# A nanobody against a cyanobacterial TNase-like domain

The surface covered by this nanobody is made of helices and adjoining loops, where aromatic and aliphatic side chains lie among charged ones. It belongs to a TNase-like domain-containing protein from Oscillatoriales. All structures and outcomes described here were computed, and no binding was measured.

Target sequence: MKMKVAFITDGDTIGVICPSQFEGNKRLRLVGIDCPERKSVEGQIARDYTYSLCPPNQEIKVVLVTGDRHWGRLVGAVYIEEGIYVNELIVSAGWARAVPEFQIQTPQWERIVKAEEWAKRRKLGIWAEGANSRGSQYK

Starting nanobody: QVQLQESGGGLVQAGGSLRLSCAASGNISSIDNMGWYRQAPGKEREFVAGIVLRYTYYADSVKGRFTISRDNAKNTVYLQMNSLKPEDTAVYYCAANDPLKLEDYWGQGTQVTVSS

Predicted starting complex, target first:
């Protein structure tokens, strides 16, 4: 399903426009991943990273998760040009964790897990040793 | 492919300063993250400092003493190391990471030795 990015709320949540399916802007949660809280330094970096991939007016392809959420948010996998999987890329860049609770709903889950392992091994982003030694808590 | 070249290592007395440089060349258009790592003899390689977009972040052991910066015109990343301690003695490596291709690139390393 094609959509257009309206705004970026945080690293794992964006505003979208779907001209043929929904009126107005909807919030879309990136399925299967979890970014740091927006208020934290890491959360601000994660938000800006997602912004660099999906700036406002960017056309995106969304694979929606079946079943409605009680909160009125869309949940899905986001792809940009040439099938670049945005959910995976945020994880491999070290700015999101894989969320095993959503394994069944998450397209190409094995890629998300490998992306997380790749980022962890290299201590990228949220996996930096300093973050761990500070006793950082992701929310 | 990407090539990284470190420079600026050497011997310095405790309390002194050094500035490391890492020049990047080659196909760098997809490189999102650059940083510095270090490895002391008999220890695991550990993160020191990183830069992504306009943000910098540091290991707790160096926060307040080290500063990472980037000169985009020169494709060069710097590590300014102040208030050096003997425990900072290590080989320092520059790294660049391509999360789209799941590839990383490393320099050859530059030795930093801090004497008491």
């Amino acid at each position: 399903m094609k959509m257009k990015v309206a705004f970026i709320t945080d690293g794992d949540t964006i505003g979208v426009i779907c001209p043929s399916q929904f009126e107005g802007n909807k919030r879309l949660r990136l399925v299967g991943i979890d970014c740091p809280e927006r208020k934290s330094v890491e959360g601000q970096i994660a938000r800006d990273y997602t912004y660099s991939l999906c700036p406002p007016n960017q056309e995106i392809k969304v694979v929606l998760v079946t079943g409605d959420r009680h909160w009125g948010r869309l949940v899905g996998a986001v792809y940009i040009e040439e099938g670049i999987y945005v959910n995976e890329l945020i994880v491999s860049a070290g700015w999101a964790r894989a969320v095993p609770e959503f394994q069944i709903q998450t397209p190409q889950w094995e890629r998300i897990v490998k992306a997380e392992e790749w980022a962890k091994r290299r201590k990228l982003g949220i996996w930096a040793e300093g973050a761990n030694s500070r006793g950082s808590q992701y929310k | 492919q990407v090539q990284l070249q470190e420079s600026g290592g050497g011997l310095v007395q405790a309390g002194g300063s050094l500035r490391l440089s890492c020049a990047a060349s080659g196909n760098i258009s997809s490189i999102d993250n650059m940083g510095w790592y270090r490895q002391a003899p008999g220890k695991e390689r550990e993160f020191v400092a990183g830069i992504v977009l306009r943000y910098t972040y540091y290991a707790d052991s160096v926060k307040g003493r080290f500063t990472i910066s980037r000169d985009n015109a020169k494709n060069t990343v710097y590590l300014q190391m102040n208030s050096l301690k003997p425990e900072d003695t290590a080989v320092y490596y520059c790294a660049a990471n391509d999360p789209l291709k799941l590839e990383d690139y490393w320099g050859q390393g530059t030795q930093v030795t801090v004497s008491s």

Numbering is sequential along each chain and follows no antibody scheme. Initially, the binder's CDR2 lay against target Ile45, Asp48, Tyr49 and Trp95, while CDR3 reached from target Ile84 and Leu89 to Trp118 and Arg122. Every substitution was made in the binder, and each trial was compared with its parent, the best design up to that point.

## Trial 1

P99I+E103I sharply decreased predicted affinity. In CDR3, Pro99 had rested on target Leu89, Ser92 and Ala93, with a backbone hydrogen bond to Ser92, while Glu103 only grazed target Trp118. Branched isoleucine may fit poorly at 99, but the variant could not be placed reliably, and neither substitution was isolated.

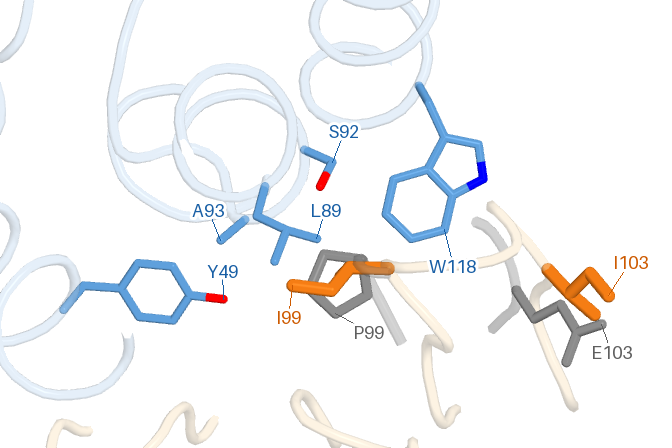
P99I+E103I near target Leu89, Ser92, Ala93 and Trp118, with old side chains gray, new ones orange and target residues blue. Here and below, any dashes link polar atoms that lie close in one sampled model; the description keeps to bonds found in a majority of the models.

## Trial 2

N33A caused a large decrease in predicted affinity. Asn33, in CDR1, had only brushed target Ala93, and the alanine variant gave no trustworthy complex. So faint a contact does not explain the loss, although a polar group may be useful here.

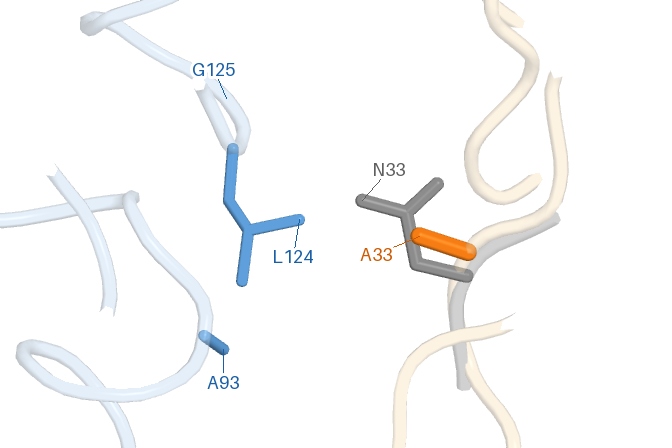
N33A beside target Ala93, Leu124 and Gly125.

## Trial 3

With V52Y+P99A, predicted affinity fell steeply. Val52 of CDR2 had nestled against target Tyr49 and Trp95, where tyrosine might be too bulky. Alanine also removed the proline ring beside target Ser92. With the binding geometry uncertain, either could have been responsible.

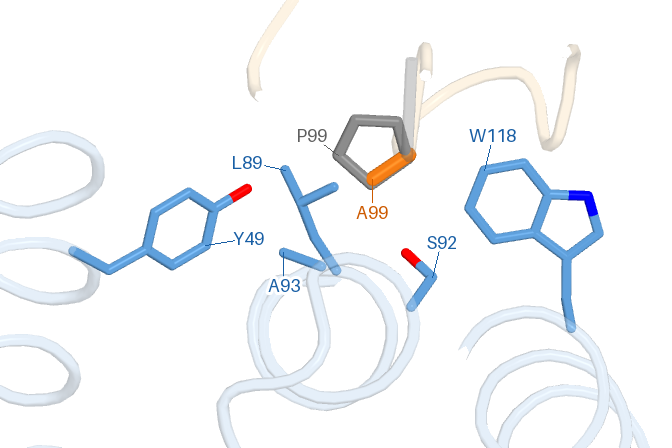
P99A with target Tyr49, Leu89, Ser92, Ala93 and Trp118.

## Trial 4

L100W decreased predicted affinity. Leu100 of CDR3 had covered a hydrophobic patch formed by target Ile84 and Leu89. No dependable arrangement emerged for tryptophan, whose rigid double ring may be too large for that patch.

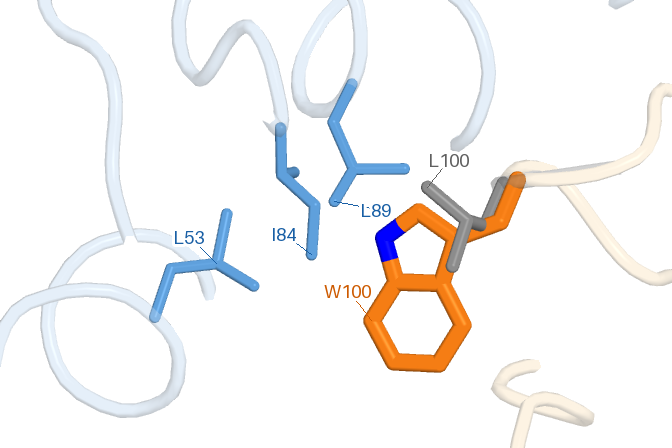
L100W near target Leu53, Ile84 and Leu89.

## Trial 5

P99R lowered predicted affinity greatly. The compact proline against target Leu89, Ser92 and Ala93 gave way to a long, charged side chain, and the complex became uncertain. This lone substitution suggested that the site accommodates such length or charge poorly.

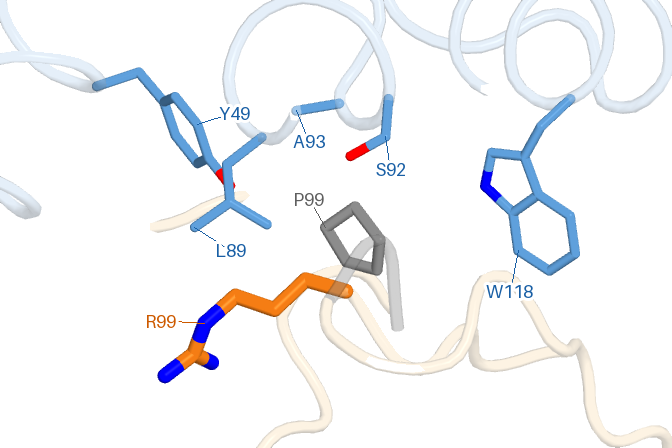
P99R facing target Leu89, Ser92, Ala93 and Trp118.

## Trial 6

Predicted affinity dropped markedly with Y57R+L102G. Tyr57 of CDR2 had lain against target Trp95, Gly125 and Ala128, hydrogen bonding to the Gly125 backbone. Leu102 of CDR3 had engaged target Trp118 through packing and a backbone hydrogen bond. Losing either the ring or the leucine side chain could explain why no convincing complex formed.

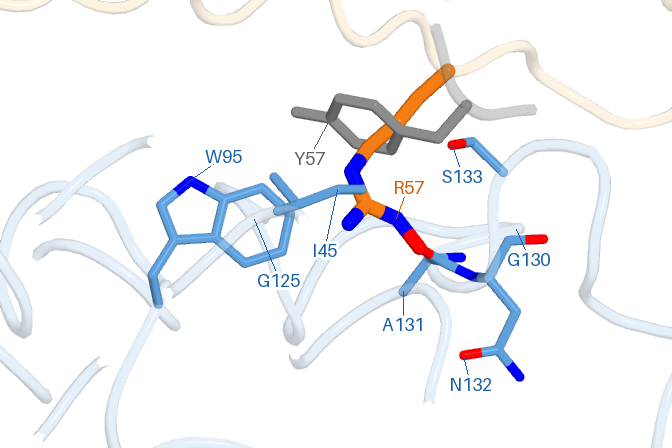
Y57R near target Ile45, Trp95, Gly125 and Gly130.

## Trial 7

L102Q+D104N brought a large decrease in predicted affinity. Glutamine made the contact with target Trp118 more polar, while asparagine removed the charge behind the salt bridge from CDR3 Asp104 to target Arg122. Both were plausible costs, but the model was too uncertain to show new contacts.

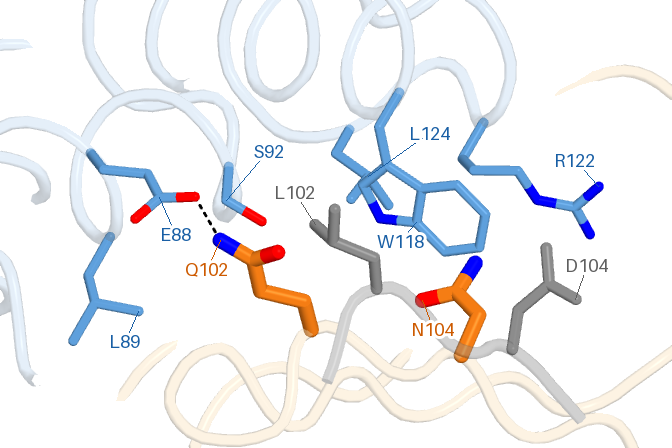
L102Q+D104N with target Ser92, Trp118, Arg122 and Leu124.

## Trial 8

After D98G, predicted affinity was far lower. Asp98 had scarcely met target Trp118, so direct contacts offered little explanation. Glycine may have loosened CDR3, which would fit the lack of a well-defined binding orientation.

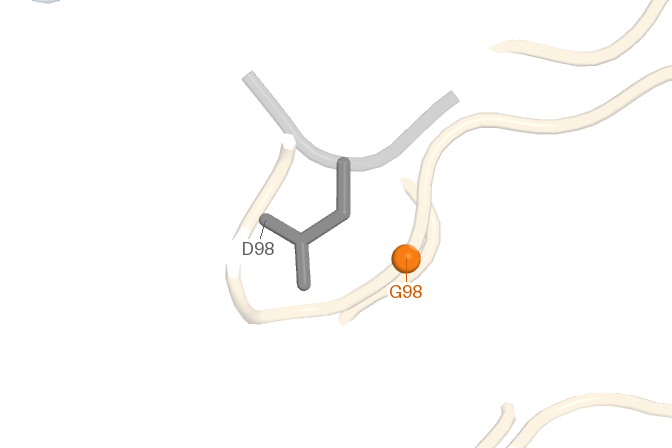
D98G laid onto the parent's pose, with no target residue close enough to draw.

## Trial 9

L53F+P99K decreased predicted affinity substantially. Binder Leu53, in CDR2, had sat against target Asp48, Tyr49 and Ser52. No reliable complex was obtained. Lysine at 99 repeated the length and charge of arginine, though the larger phenylalanine may also have contributed.

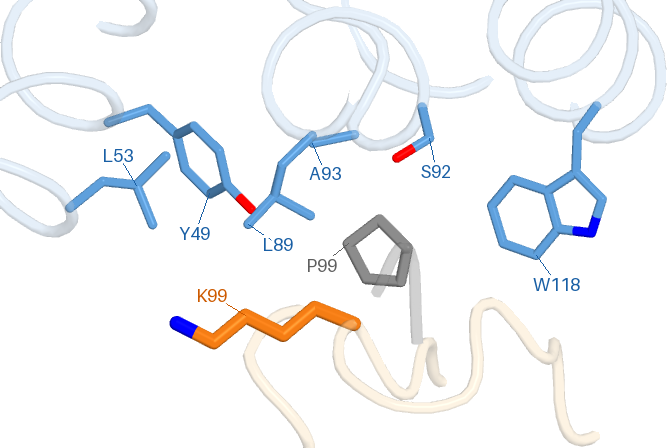
P99K laid onto the parent's pose near target Leu89, Ser92 and Ala93.

## Trial 10

Y58I+D104Q sent predicted affinity steeply down. Tyr58 of CDR2 had made only glancing contact with target Gly130, whereas Asp104 had paired with target Arg122. The variant's placement was unresolved. Neutralizing 104 again accompanied a loss, although again alongside another substitution.

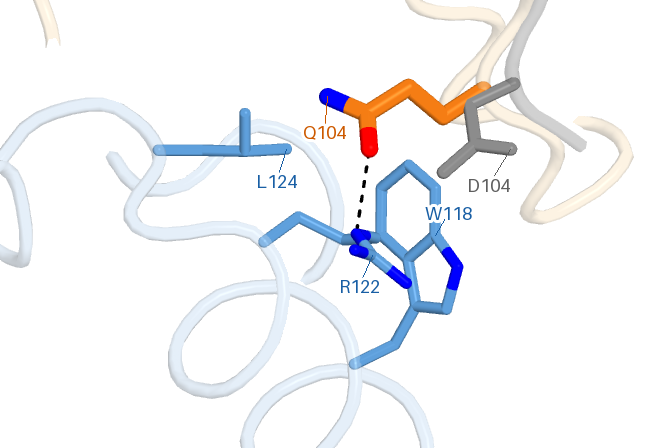
D104Q beside target Trp118, Arg122 and Leu124.

## Trial 11

A large decrease in predicted affinity followed Y55W+A59E. In CDR2, Tyr55 had leaned on target Ile45 and Asp48 and hydrogen bonded to Asp48, while Ala59 had no persistent partner. Tryptophan may have been unable to reproduce that bond, but the uncertain model left the added glutamate suspect too.

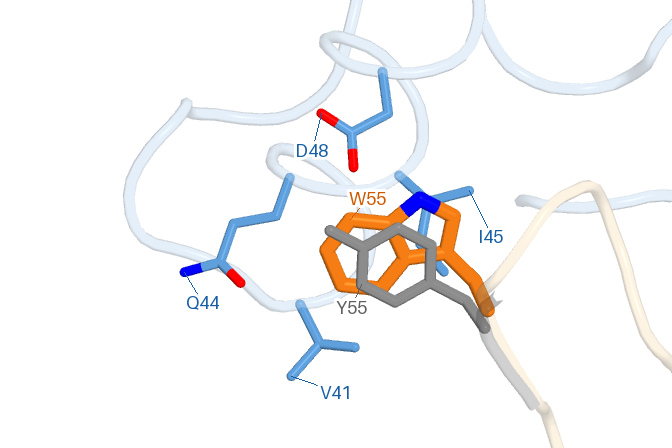
Y55W laid onto the parent's pose near target Val41, Gln44, Ile45 and Asp48.

## Trial 12

P99S+E103L increased predicted affinity, and this variant became the parent. Ser99 kept the backbone hydrogen bond to target Ser92 and the packing on Ser92 and Ala93, but no longer rested on Leu89. Leu103, like the glutamate, only skimmed target Trp118. The contacts did not explain the gain; a changed loop shape or the removal of a charge might.

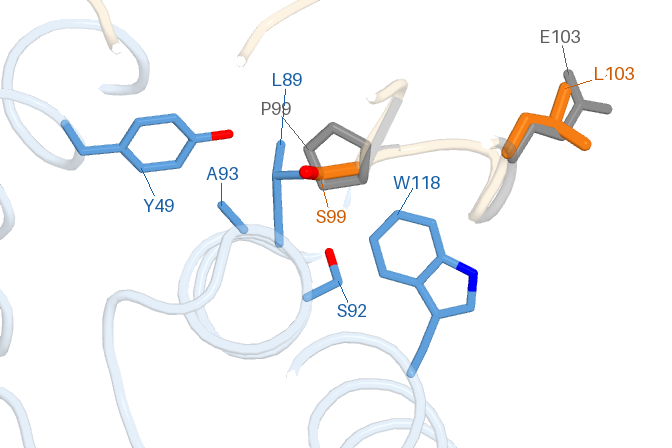
P99S+E103L with target Leu89, Ser92, Ala93 and Trp118.

## Trial 13

Predicted affinity increased with N33Q, which was carried forward. Asn33 had just brushed target Leu124 in the parent, whereas Gln33 hydrogen bonded to the backbone of target Ala93. The extra methylene probably brought the amide within reach.

CDR3 contacts shifted too. Binder Asp104 gained packing on target Trp118, and binder Asn97 lost it. Binder Leu102 lost its contact with target Lys114 and its backbone hydrogen bond to Trp118.

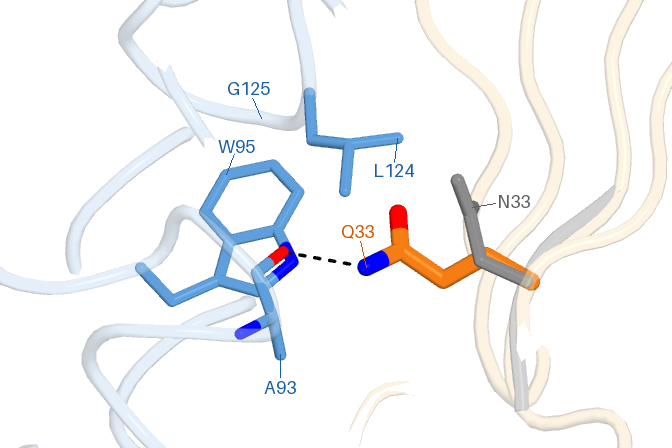
N33Q near target Ala93, Trp95, Leu124 and Gly125.

## Trial 14

N97F+K101R produced a large increase in predicted affinity and gave the next parent. In CDR3, Asn97 had packed only on target Leu124, while Phe97 spanned target Trp118, Arg122 and Leu124. Binder Leu102 also regained its backbone hydrogen bond to Trp118.

A phenyl ring suits a surface made of an indole, a leucine and the aliphatic stem of an arginine. Neither residue at 101 held a lasting target contact, so Phe97 was the likelier contributor, though it was not tested alone.

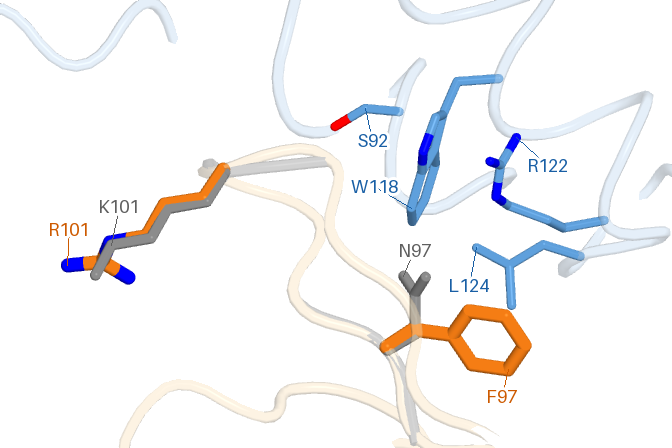
N97F+K101R with target Ser92, Trp118, Arg122 and Leu124.

## Trial 15

With F97Y+L103P, predicted affinity decreased sharply. Tyrosine added a hydroxyl to the ring held among target Trp118, Arg122 and Leu124, and proline constrained the backbone at a position that hardly met the target. An unsatisfied hydroxyl or a distorted CDR3 could account for the poorly defined complex.

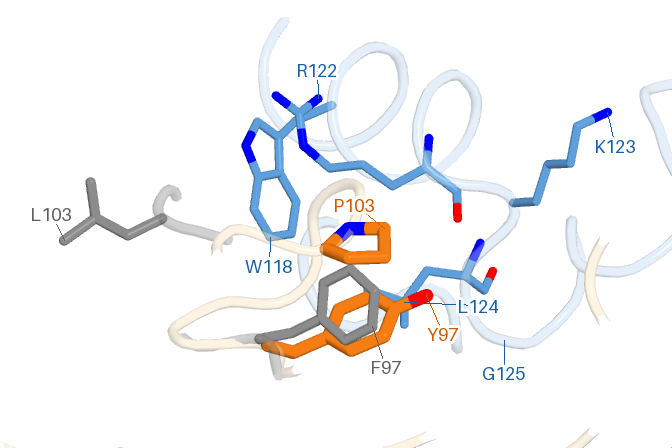
F97Y+L103P laid onto the parent's pose near target Trp118, Arg122 and Leu124.

## Trial 16

L100F+L103Q left predicted affinity essentially unchanged, and the parent was retained. Phe100 kept the contact with target Ile84 but lost Leu89, while Gln103 remained marginal to target Trp118. Unless opposing effects cancelled, position 100 tolerated a single ring and 103 did not require a hydrophobic side chain.

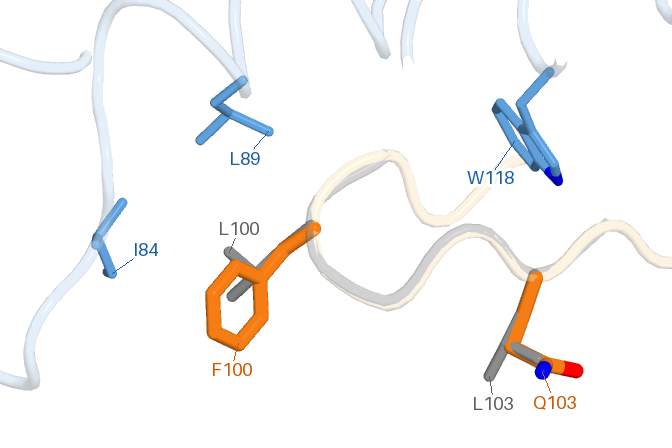
L100F+L103Q beside target Ile84, Leu89 and Trp118.

## Trial 17

Q33M+Y57N decreased predicted affinity greatly. In the parent, Gln33 had hydrogen bonded to target Trp95 as well as the Ala93 backbone; Met33 merely packed on target Ala93 and Leu124. Asn57 only grazed target Ala128, giving up the tyrosine's packing on Trp95 and Gly125 and its bond to the Gly125 backbone.

Binder Val52 also lost contact with target Tyr49, and binder Tyr37 and Asp60 lost hydrogen bonds to target Lys123 and Glu129, respectively. Both substitutions probably contributed.

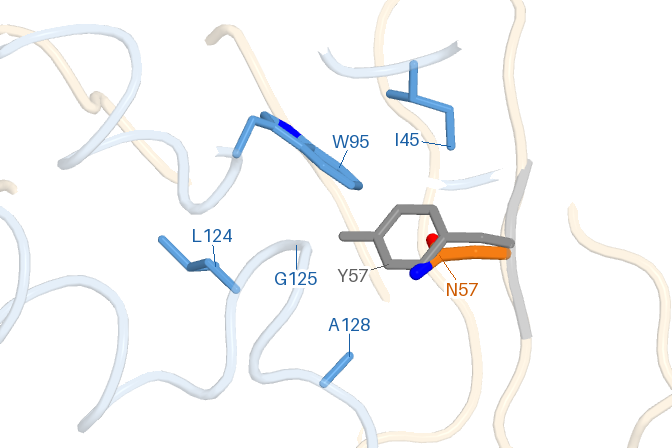
Y57N near target Ile45, Trp95, Gly125 and Ala128.

## What the target favors in a binder

The best design came from trial 14 and carried N33Q+N97F+P99S+K101R+E103L. Its predicted affinity was far above that of the start, and its interface was modelled with confidence.

Final nanobody: QVQLQESGGGLVQAGGSLRLSCAASGNISSIDQMGWYRQAPGKEREFVAGIVLRYTYYADSVKGRFTISRDNAKNTVYLQMNSLKPEDTAVYYCAAFDSLRLLDYWGQGTQVTVSS

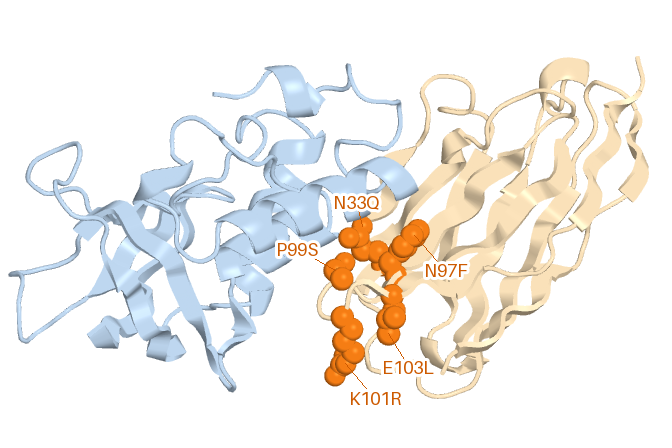
The final complex, with the target pale blue, the binder pale orange and side chains differing from the start as orange spheres.

The predictions favored a binder amide at 33 long enough to reach target Ala93 and Trp95, and phenylalanine at 97 against target Trp118, Arg122 and Leu124. Binder position 99 suited serine or proline beside target Ser92, and 100 suited leucine, or possibly phenylalanine, against target Ile84.

Other binder contacts were retained, although their value was tested only in paired substitutions. Val52 and Leu53 lay against target Tyr49, Tyr55 bonded to target Asp48, and Tyr57 covered target Trp95 and Gly125. Leu102 packed on target Trp118, and Asp104 paired with target Arg122.

The predictions argued most directly against alanine at binder position 33, glycine at 98, arginine at 99 and tryptophan at 100. Less certainly, they discouraged larger side chains at 52, 53 and 55, loss of the ring at 57, and removal of the negative charge at 104.